# A nanobody against a DUF6673 domain protein

Let's begin with a tyrosine. It sits on a helix of our target, a DUF6673 domain-containing protein from Oscillospiraceae, in the company of two phenylalanines. It offers a partner both an aromatic ring to lean against and polar atoms for hydrogen bonding.

Here is the target: MRINGVELPLDLYDLETAGRVQKALCNLSQELGALERKDVDWCESLREQMGAICRFFDTAFGKGTARRLFGRRQNLRSGYDAVNEFFRAFYEIRSRPDML

And here is the starting nanobody: QVQLQESGGGLVQAGGSLRLSCAASGSTLSDYLAGWYRQAPGKEREFVAAILDPLNTAYADSVKGRFTISRDNAKNTVYLQMNSLKPEDTAVYYCAVYDLRSNLKGYWGQGTQVTVSS

The two are predicted to dock like this:
């Protein structure tokens, strides 16, 4: 798949790729669940959300991926758009019964 | 092992609303990436919506602004609120979840029919 001009290979039949994606999704779920329970101000919440998204892409696709996607000036809208595109690609791959 | 049961489908007039439910048993949904697919006659199954948590959701472009996915971990249930329904939304809707702790193993419901009349 391609996000913000960056090619991100998503071969869920490759066991190493599937393992990285599994770990990344599990971590993202845990980090955002913990944040939801925290009593933090709005700006801190946005920073923590963007941090979790950056870690998600680095875990799934390798160190430096988030920097390539978002650059130095991180934008939470760009972060959510990237996660949304990942979920779309993931679900499209998994919608074909003969694939998995 | 999780079992999924969809409900809430039916016949509705264009412009109307429906709320689909996907009740899970045998496991807690908090450990799953959850979502909805749909399949119209003669078409491939397509992505509708996905949810990891309340802050991280995804939608197909064709349903953005009209459909809302949510989950209630206490009730172990995923919902799809469908507003401003169109005849092109007519399909069988499937709940699908992917286990975050077991190699993203997927589980599917049996599907529920949604029919939107013009």
């Amino acid at each position: 798949m391609r996000i913000n001009g960056v090619e991100l290979p998503l071969d869920l039949y490759d066991l190493e790729t599937a393992g990285r994606v599994q770990k990344a999704l599990c971590n993202l779920s845990q980090e955002l669940g913990a944040l939801e329970r925290k009593d933090v101000d709005w700006c801190e919440s946005l920073r923590e959300q963007m941090g979790a998204i950056c870690r998600f892409f680095d875990t799934a696709f390798g160190k430096g991926t988030a920097r390539r996607l978002f650059g130095r000036r991180q934008n939470l809208r760009s972060g959510y758009d990237a996660v949304n595109e990942f979920f779309r690609a993931f679900y499209e791959i998994r919608s074909r019964p003969d694939m998995l | 092992q999780v079992q999924l049961q969809e409900s809430g489908g039916g016949l509705v007039q264009a412009g109307g609303s429906l709320r689909l439910s996907c009740a899970a048993s045998g496991s807690t949904l908090s450990d799953y990436l959850a979502g909805w697919y749909r399949q119209a006659p003669g078409k491939e199954r397509e992505f509708v919506a996905a949810i990891l948590d309340p802050l991280n959701t995804a939608y197909a472009d064709s349903v953005k602004g009209r459909f809302t996915i949510s989950r209630d971990n206490a009730k172990n249930t995923v919902y799809l609120q469908m507003n401003s329904l169109k005849p092109e939304d007519t399909a069988v809707y499937y709940c699908a979840v992917y286990d975050l702790r077991s190699n993203l193993k997927g589980y599917w419901g049996q599907g529920t029919q949604v029919t939107v009349s013009s």

Numbering runs sequentially along each chain, with no antibody scheme. Every structure and every effect on binding here is a model's prediction, not a measurement.

Our tyrosine is the target's Y91, and its neighbors are F87 and F90. The nanobody's CDR1, CDR2 and framework gather around them, while CDR3 also reaches another helical stretch, from target V21 to C26. Each design makes replacements in the best binder so far, which we call the template.

## 1. L104→V

We start in CDR3 with L104→V, and predicted affinity is lower. The leucine rests against target V21, Q22, L25 and F90, with a backbone hydrogen bond to target R94. With valine, the model cannot place the binder reliably. A shorter side chain may fail to span this largely hydrophobic patch.

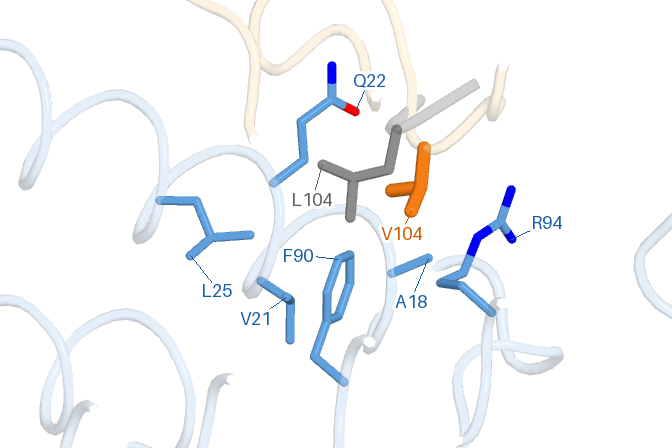
L104→V near target V21, Q22, L25 and F90, with the old side chain gray, the new one orange and target residues blue. Dashes in these pictures mark polar contacts in a single prediction; only those that persist from model to model count as bonds in the text.

## 2. L104→I

L104→I is also disfavored by the calculation. Again there is no dependable pose, so we cannot say which contacts survive. Isoleucine matches leucine in size but, like valine, branches next to the backbone, suggesting that shape matters beside target L25 and F90.

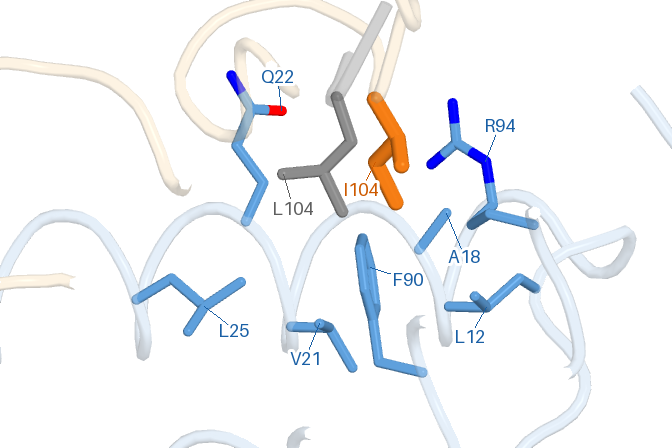
L104→I laid onto the template's pose, near target V21, Q22, L25 and F90.

## 3. L33→I

In CDR1, L33→I gives a predicted loss. The leucine nestles among target F87, F90 and Y91, whereas the isoleucine design has no trustworthy placement. Moving the branch may spoil a close fit against those rings.

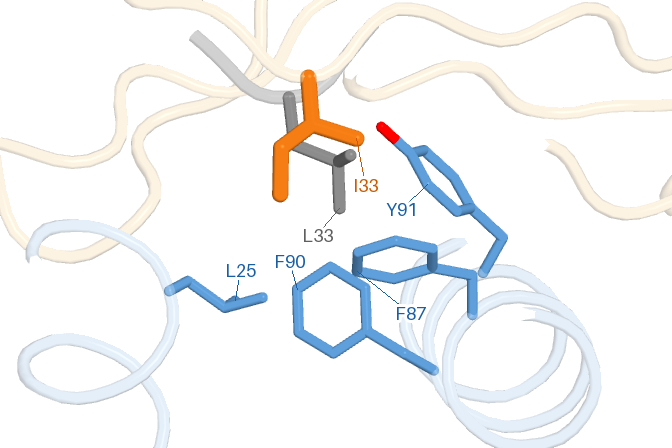
L33→I beside target L25, F87, F90 and Y91.

## 4. Y98→H

With Y98→H in CDR3, the nanobody is less likely to bind, by the model. The tyrosine lies against target F90, Y91 and R94. Histidine's smaller, more polar ring plausibly covers them less well, although the pose is too uncertain to tell.

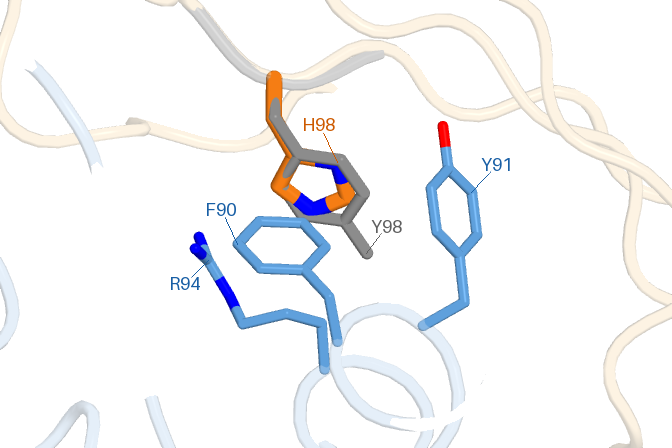
Y98→H laid onto the template's pose, beside target F90, Y91 and R94.

## 5. L33→I, L100→R and L104→I

Combining L33→I, L100→R and L104→I yields a poorer predicted binder. In the template's CDR3, L100 touches target L25 and C26, and its backbone bonds to target Q22. Arginine brings charge to that greasy spot, but we have no reliable pose, and each isoleucine is already disfavored alone. We cannot judge the arginine separately.

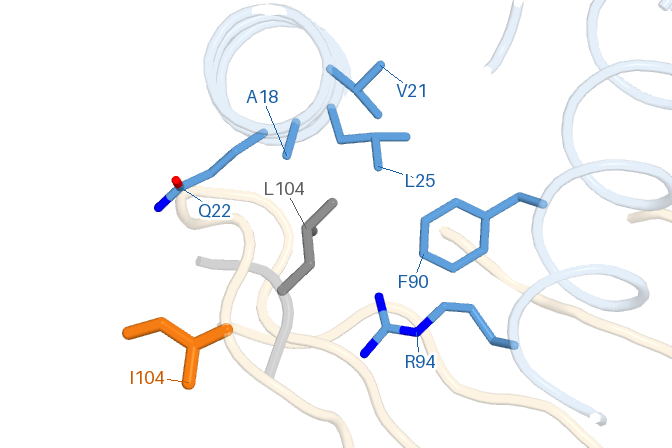
L104→I laid onto the template's pose, near target V21, Q22, L25 and F90.

## 6. L52→M

Over in CDR2, L52→M raises predicted affinity. Both side chains contact target L28, S29 and F87, while binder L104 loses touch with target V21. Flexible methionine may settle more comfortably here, though the contacts do not explain the gain. This becomes our template.

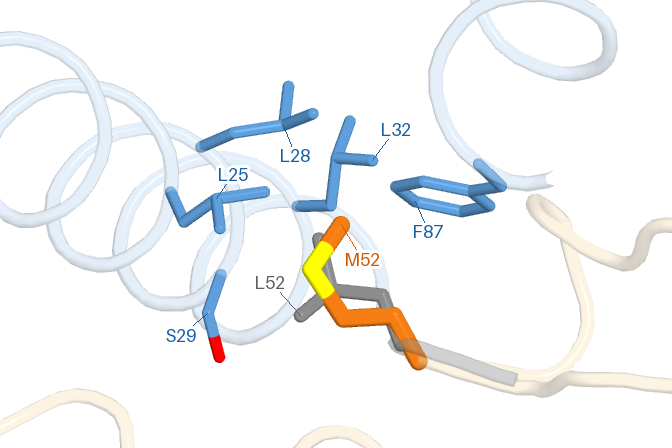
L52→M among target L25, L28, S29, L32 and F87.

## 7. D53→S

Next door, D53→S is favored by the calculation. The aspartate only grazes target L32, and serine makes no persistent contact with the target. The benefit may come from removing a charge beside a hydrophobic residue, or from an effect on the loop itself. We keep S53.

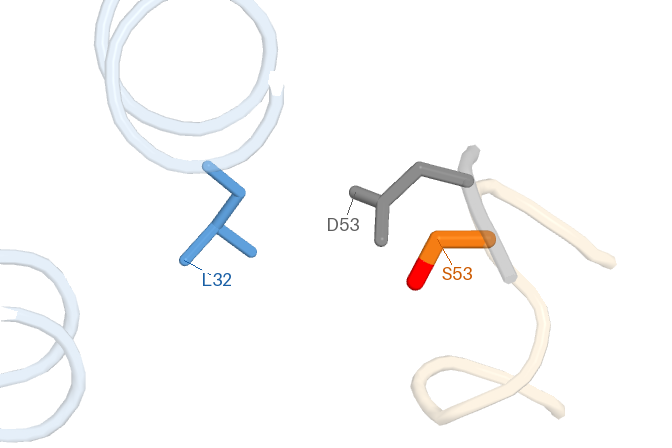
D53→S near target L32.

## 8. L100→I

Back in CDR3, L100→I brings a predicted gain. Either residue touches target L25 and forms a backbone hydrogen bond to target Q22. Binder R101 adds its own backbone bond to Q22, while binder L104 lets go of target L25. Perhaps the branching subtly repositions the loop. I100 joins the template.

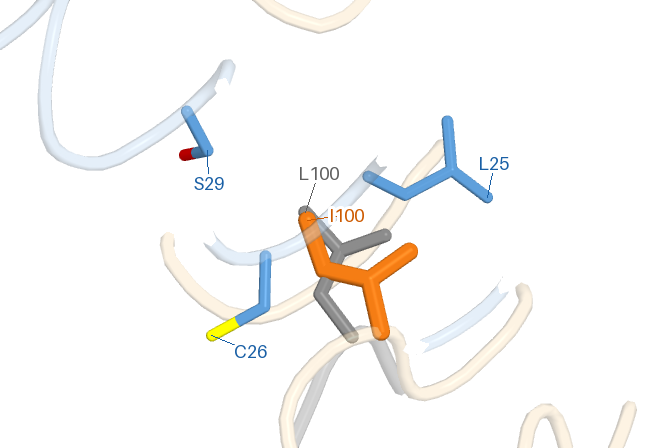
L100→I beside target L25, C26 and S29.

## 9. Y98→F

Y98→F makes a much poorer predicted binder. Removing the hydroxyl leaves the ring against target F90, Y91 and R94. Elsewhere, binder A96 loses its backbone hydrogen bond to target Y91, while binder M52 and R101 pick up target L25 and C26, respectively. The lost bond may contribute, but the ring's own contacts offer no explanation.

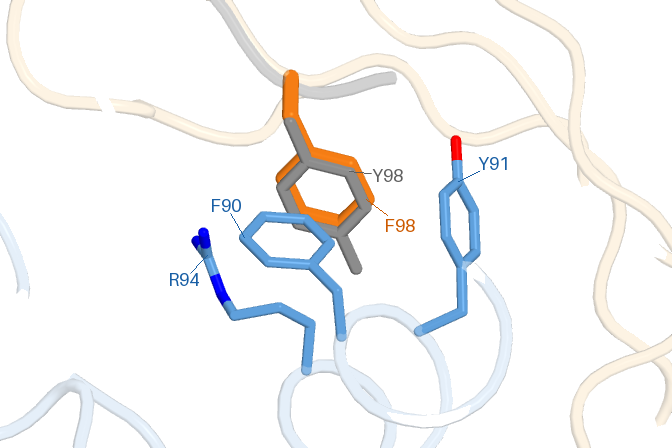
Y98→F against target F90, Y91 and R94.

## 10. M52→L, N56→S and Y98→F

Now take M52→L, N56→S and Y98→F together: the result is more likely to bind, by the model. Positions 52 and 98 keep their partners. In CDR2, N56 presses against target L32, Y80 and F87, whereas the smaller serine only skims that surface.

Around them, binder A50 gains target F87, P54 gains target E36, and L55 gains target L32. Binder A34 and Y37 give up hydrogen bonds to target Y91. Serine may let CDR2 settle differently, but we cannot credit any single replacement. All three go forward, including the phenylalanine that was so costly alone.

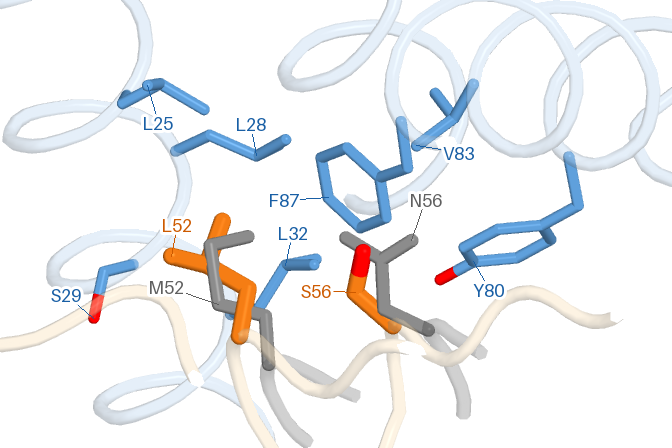
M52→L and N56→S near target L28, S29, L32, Y80 and F87.

## 11. L104→F

Predicted affinity falls sharply with L104→F. The ring keeps leucine's partners and adds target L25, and binder A34 and Y37 regain their bonds to target Y91. However, binder R45 loses contact with target S95, A50 with target F87, and W108 loses its bond to the backbone of target R94. The extra bulk may shift the whole nanobody. We retain leucine.

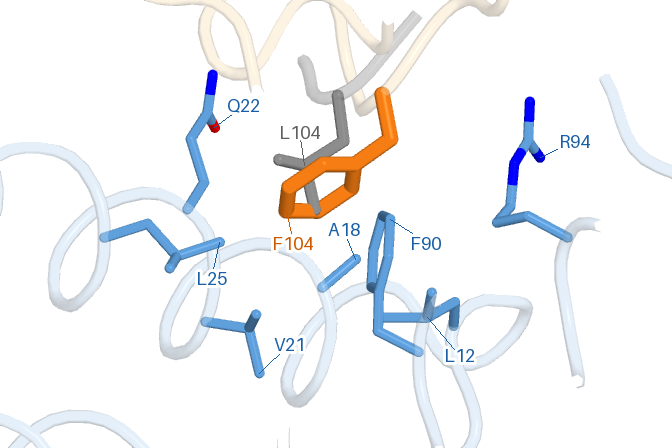
L104→F among target V21, Q22, L25, F90 and R94.

## 12. F98→Y

Restoring the hydroxyl with F98→Y leaves predicted affinity about the same. Both rings meet target F90, Y91 and R94. Binder Y37 recovers its hold on target Y91, while binder R45 and W108 lose contacts along target R94 to R96. So phenylalanine alone does not appear to explain design 10's gain, and the hydroxyl's value seems to depend on the surrounding sequence. F98 stays.

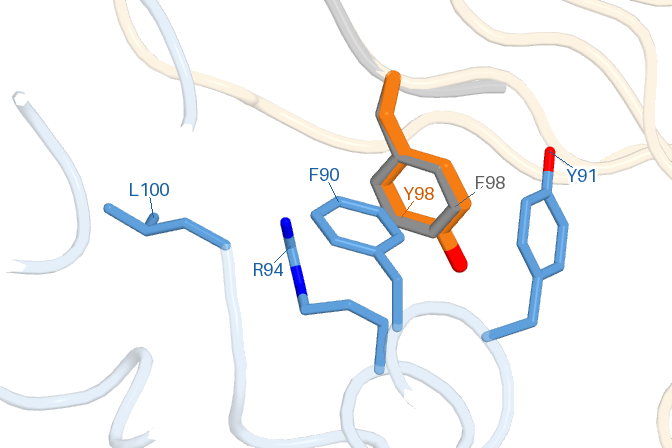
F98→Y beside target F90, Y91, R94 and L100.

## 13. S102→N

The calculation is indifferent to S102→N in CDR3. Both polar side chains just brush target Q22, as we might expect at a tolerant edge. A hydrogen bond appears between binder D31 and target S29 without a clear benefit, and the template stands.

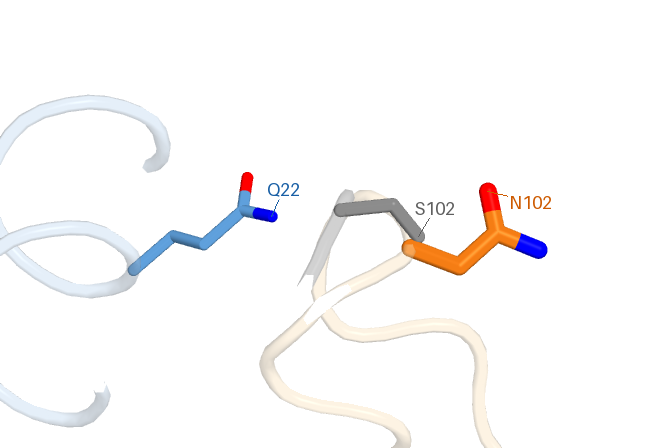
S102→N near target Q22.

## 14. R101→E

Reversing a CDR3 charge with R101→E makes no appreciable predicted difference. Arginine lightly touches target Q22, C26 and Q30, and glutamate only the first two. Binder D31 again bonds to target S29. These partners are all uncharged, which may explain why either sign is tolerated. We keep arginine.

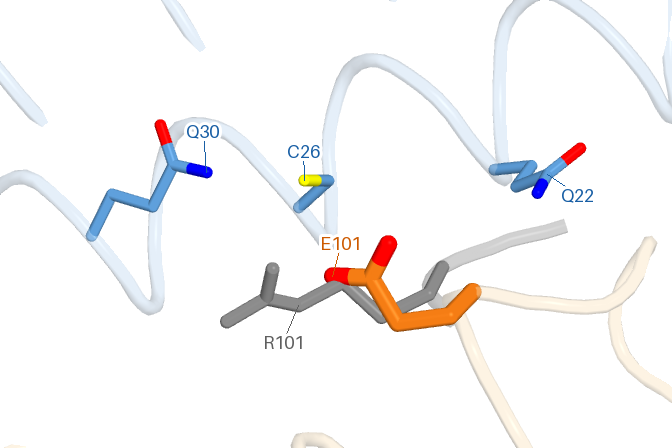
R101→E near target Q22, C26 and Q30.

## 15. G106→N

G106→N, late in CDR3, causes a large predicted loss. Glycine scarcely meets target R94, while asparagine hydrogen-bonds to it, and binder Y37 re-engages target Y91. But binder A96 loses its backbone bond to Y91, A50 leaves target F87, and L104 leaves target V21. The loop may need glycine's small size or backbone freedom more than it needs a new bond.

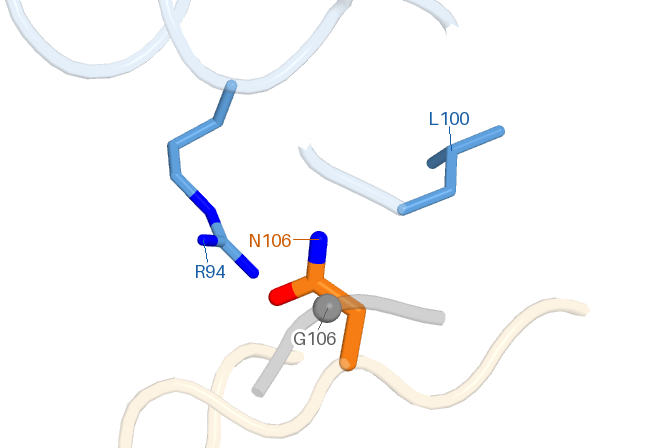
G106→N beside target R94 and L100.

## 16. L104→T

L104→T is strongly disfavored by the calculation. Threonine keeps target Q22 and F90 and adds a hydrogen bond to target R94, but no longer reaches target V21. Binder R45 trades side-chain contact with target S95 for a backbone bond, and W108 leaves target R96. Short, polar and branched near the backbone, threonine probably fits this patch poorly.

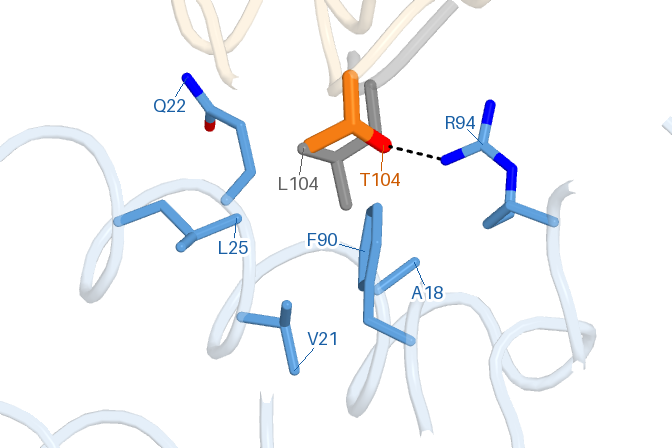
L104→T among target V21, Q22, L25, F90 and R94.

## 17. A50→S, A58→S and S102→N

With A50→S, A58→S and S102→N, the nanobody is far less likely to bind, by the model. In CDR2, position 50 keeps target Y91 but loses F87, while position 58 still meets target N84 and F87. Position 102 still brushes target Q22. Binder A34 regains its bond to target Y91, and L104 loses target V21.

Since S102→N is neutral alone, suspicion falls on the serines, whose hydroxyls may be unwelcome against aromatic rings. We cannot separate their effects.

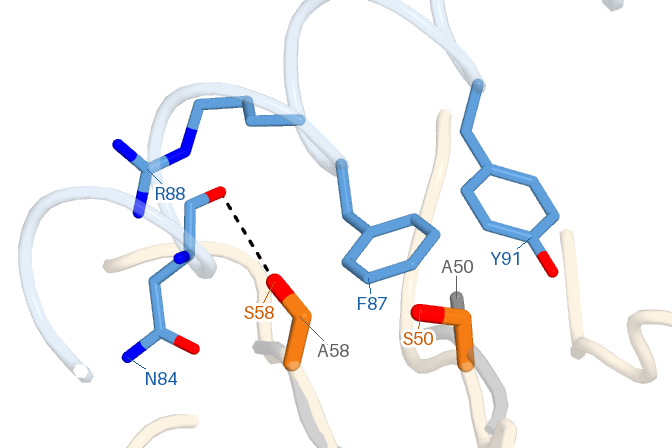
A50→S and A58→S beside target N84, F87, R88 and Y91.

## What this target wants

The best overall is design 10, which carries D53→S, N56→S, Y98→F and L100→I relative to the start. It is a far better predicted binder, with a confidently modelled interface.

Here is its sequence: QVQLQESGGGLVQAGGSLRLSCAASGSTLSDYLAGWYRQAPGKEREFVAAILSPLSTAYADSVKGRFTISRDNAKNTVYLQMNSLKPEDTAVYYCAVFDIRSNLKGYWGQGTQVTVSS

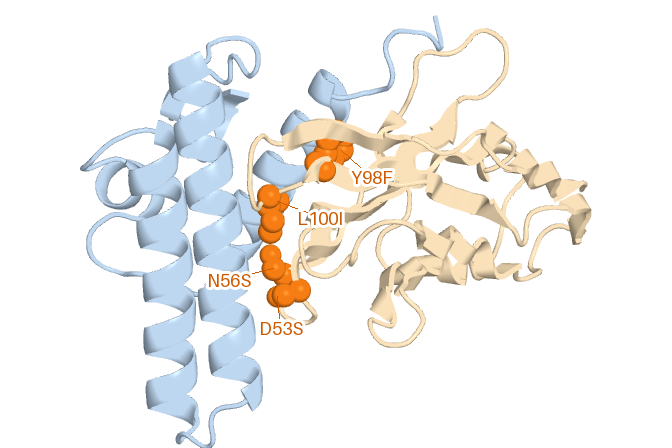
The final complex, with the target pale blue, the binder pale orange and side chains that differ from the start as orange spheres.

The predictions favor a fitted hydrophobic surface around target F87, F90 and Y91. On the binder, that means leucine at 33, phenylalanine or tyrosine at 98 depending on context, and probably alanines at 50 and 58. Toward the target's V21 to S29 stretch, they favor leucine at 104, isoleucine at 100, and leucine or methionine at 52.

Backbone hydrogen bonds frame this core, from binder G35 and A96 to target Y91, I100 to target Q22, and L104 to target R94. The nanobody's framework contributes too, with F47 against target R88 and Y91, and R45 and W108 along target R94 to M99. Serine is favored over aspartate at binder 53 and is compatible at 56, while 101 and 102 tolerate the polar replacements tried.

The calculations argue against isoleucine at 33, histidine at 98, asparagine for G106, and shorter, bulkier or differently branched residues at 104. Above all, they favor preserving the overall fit, because an added contact or hydrogen bond can accompany a large predicted loss when the rest of the interface shifts.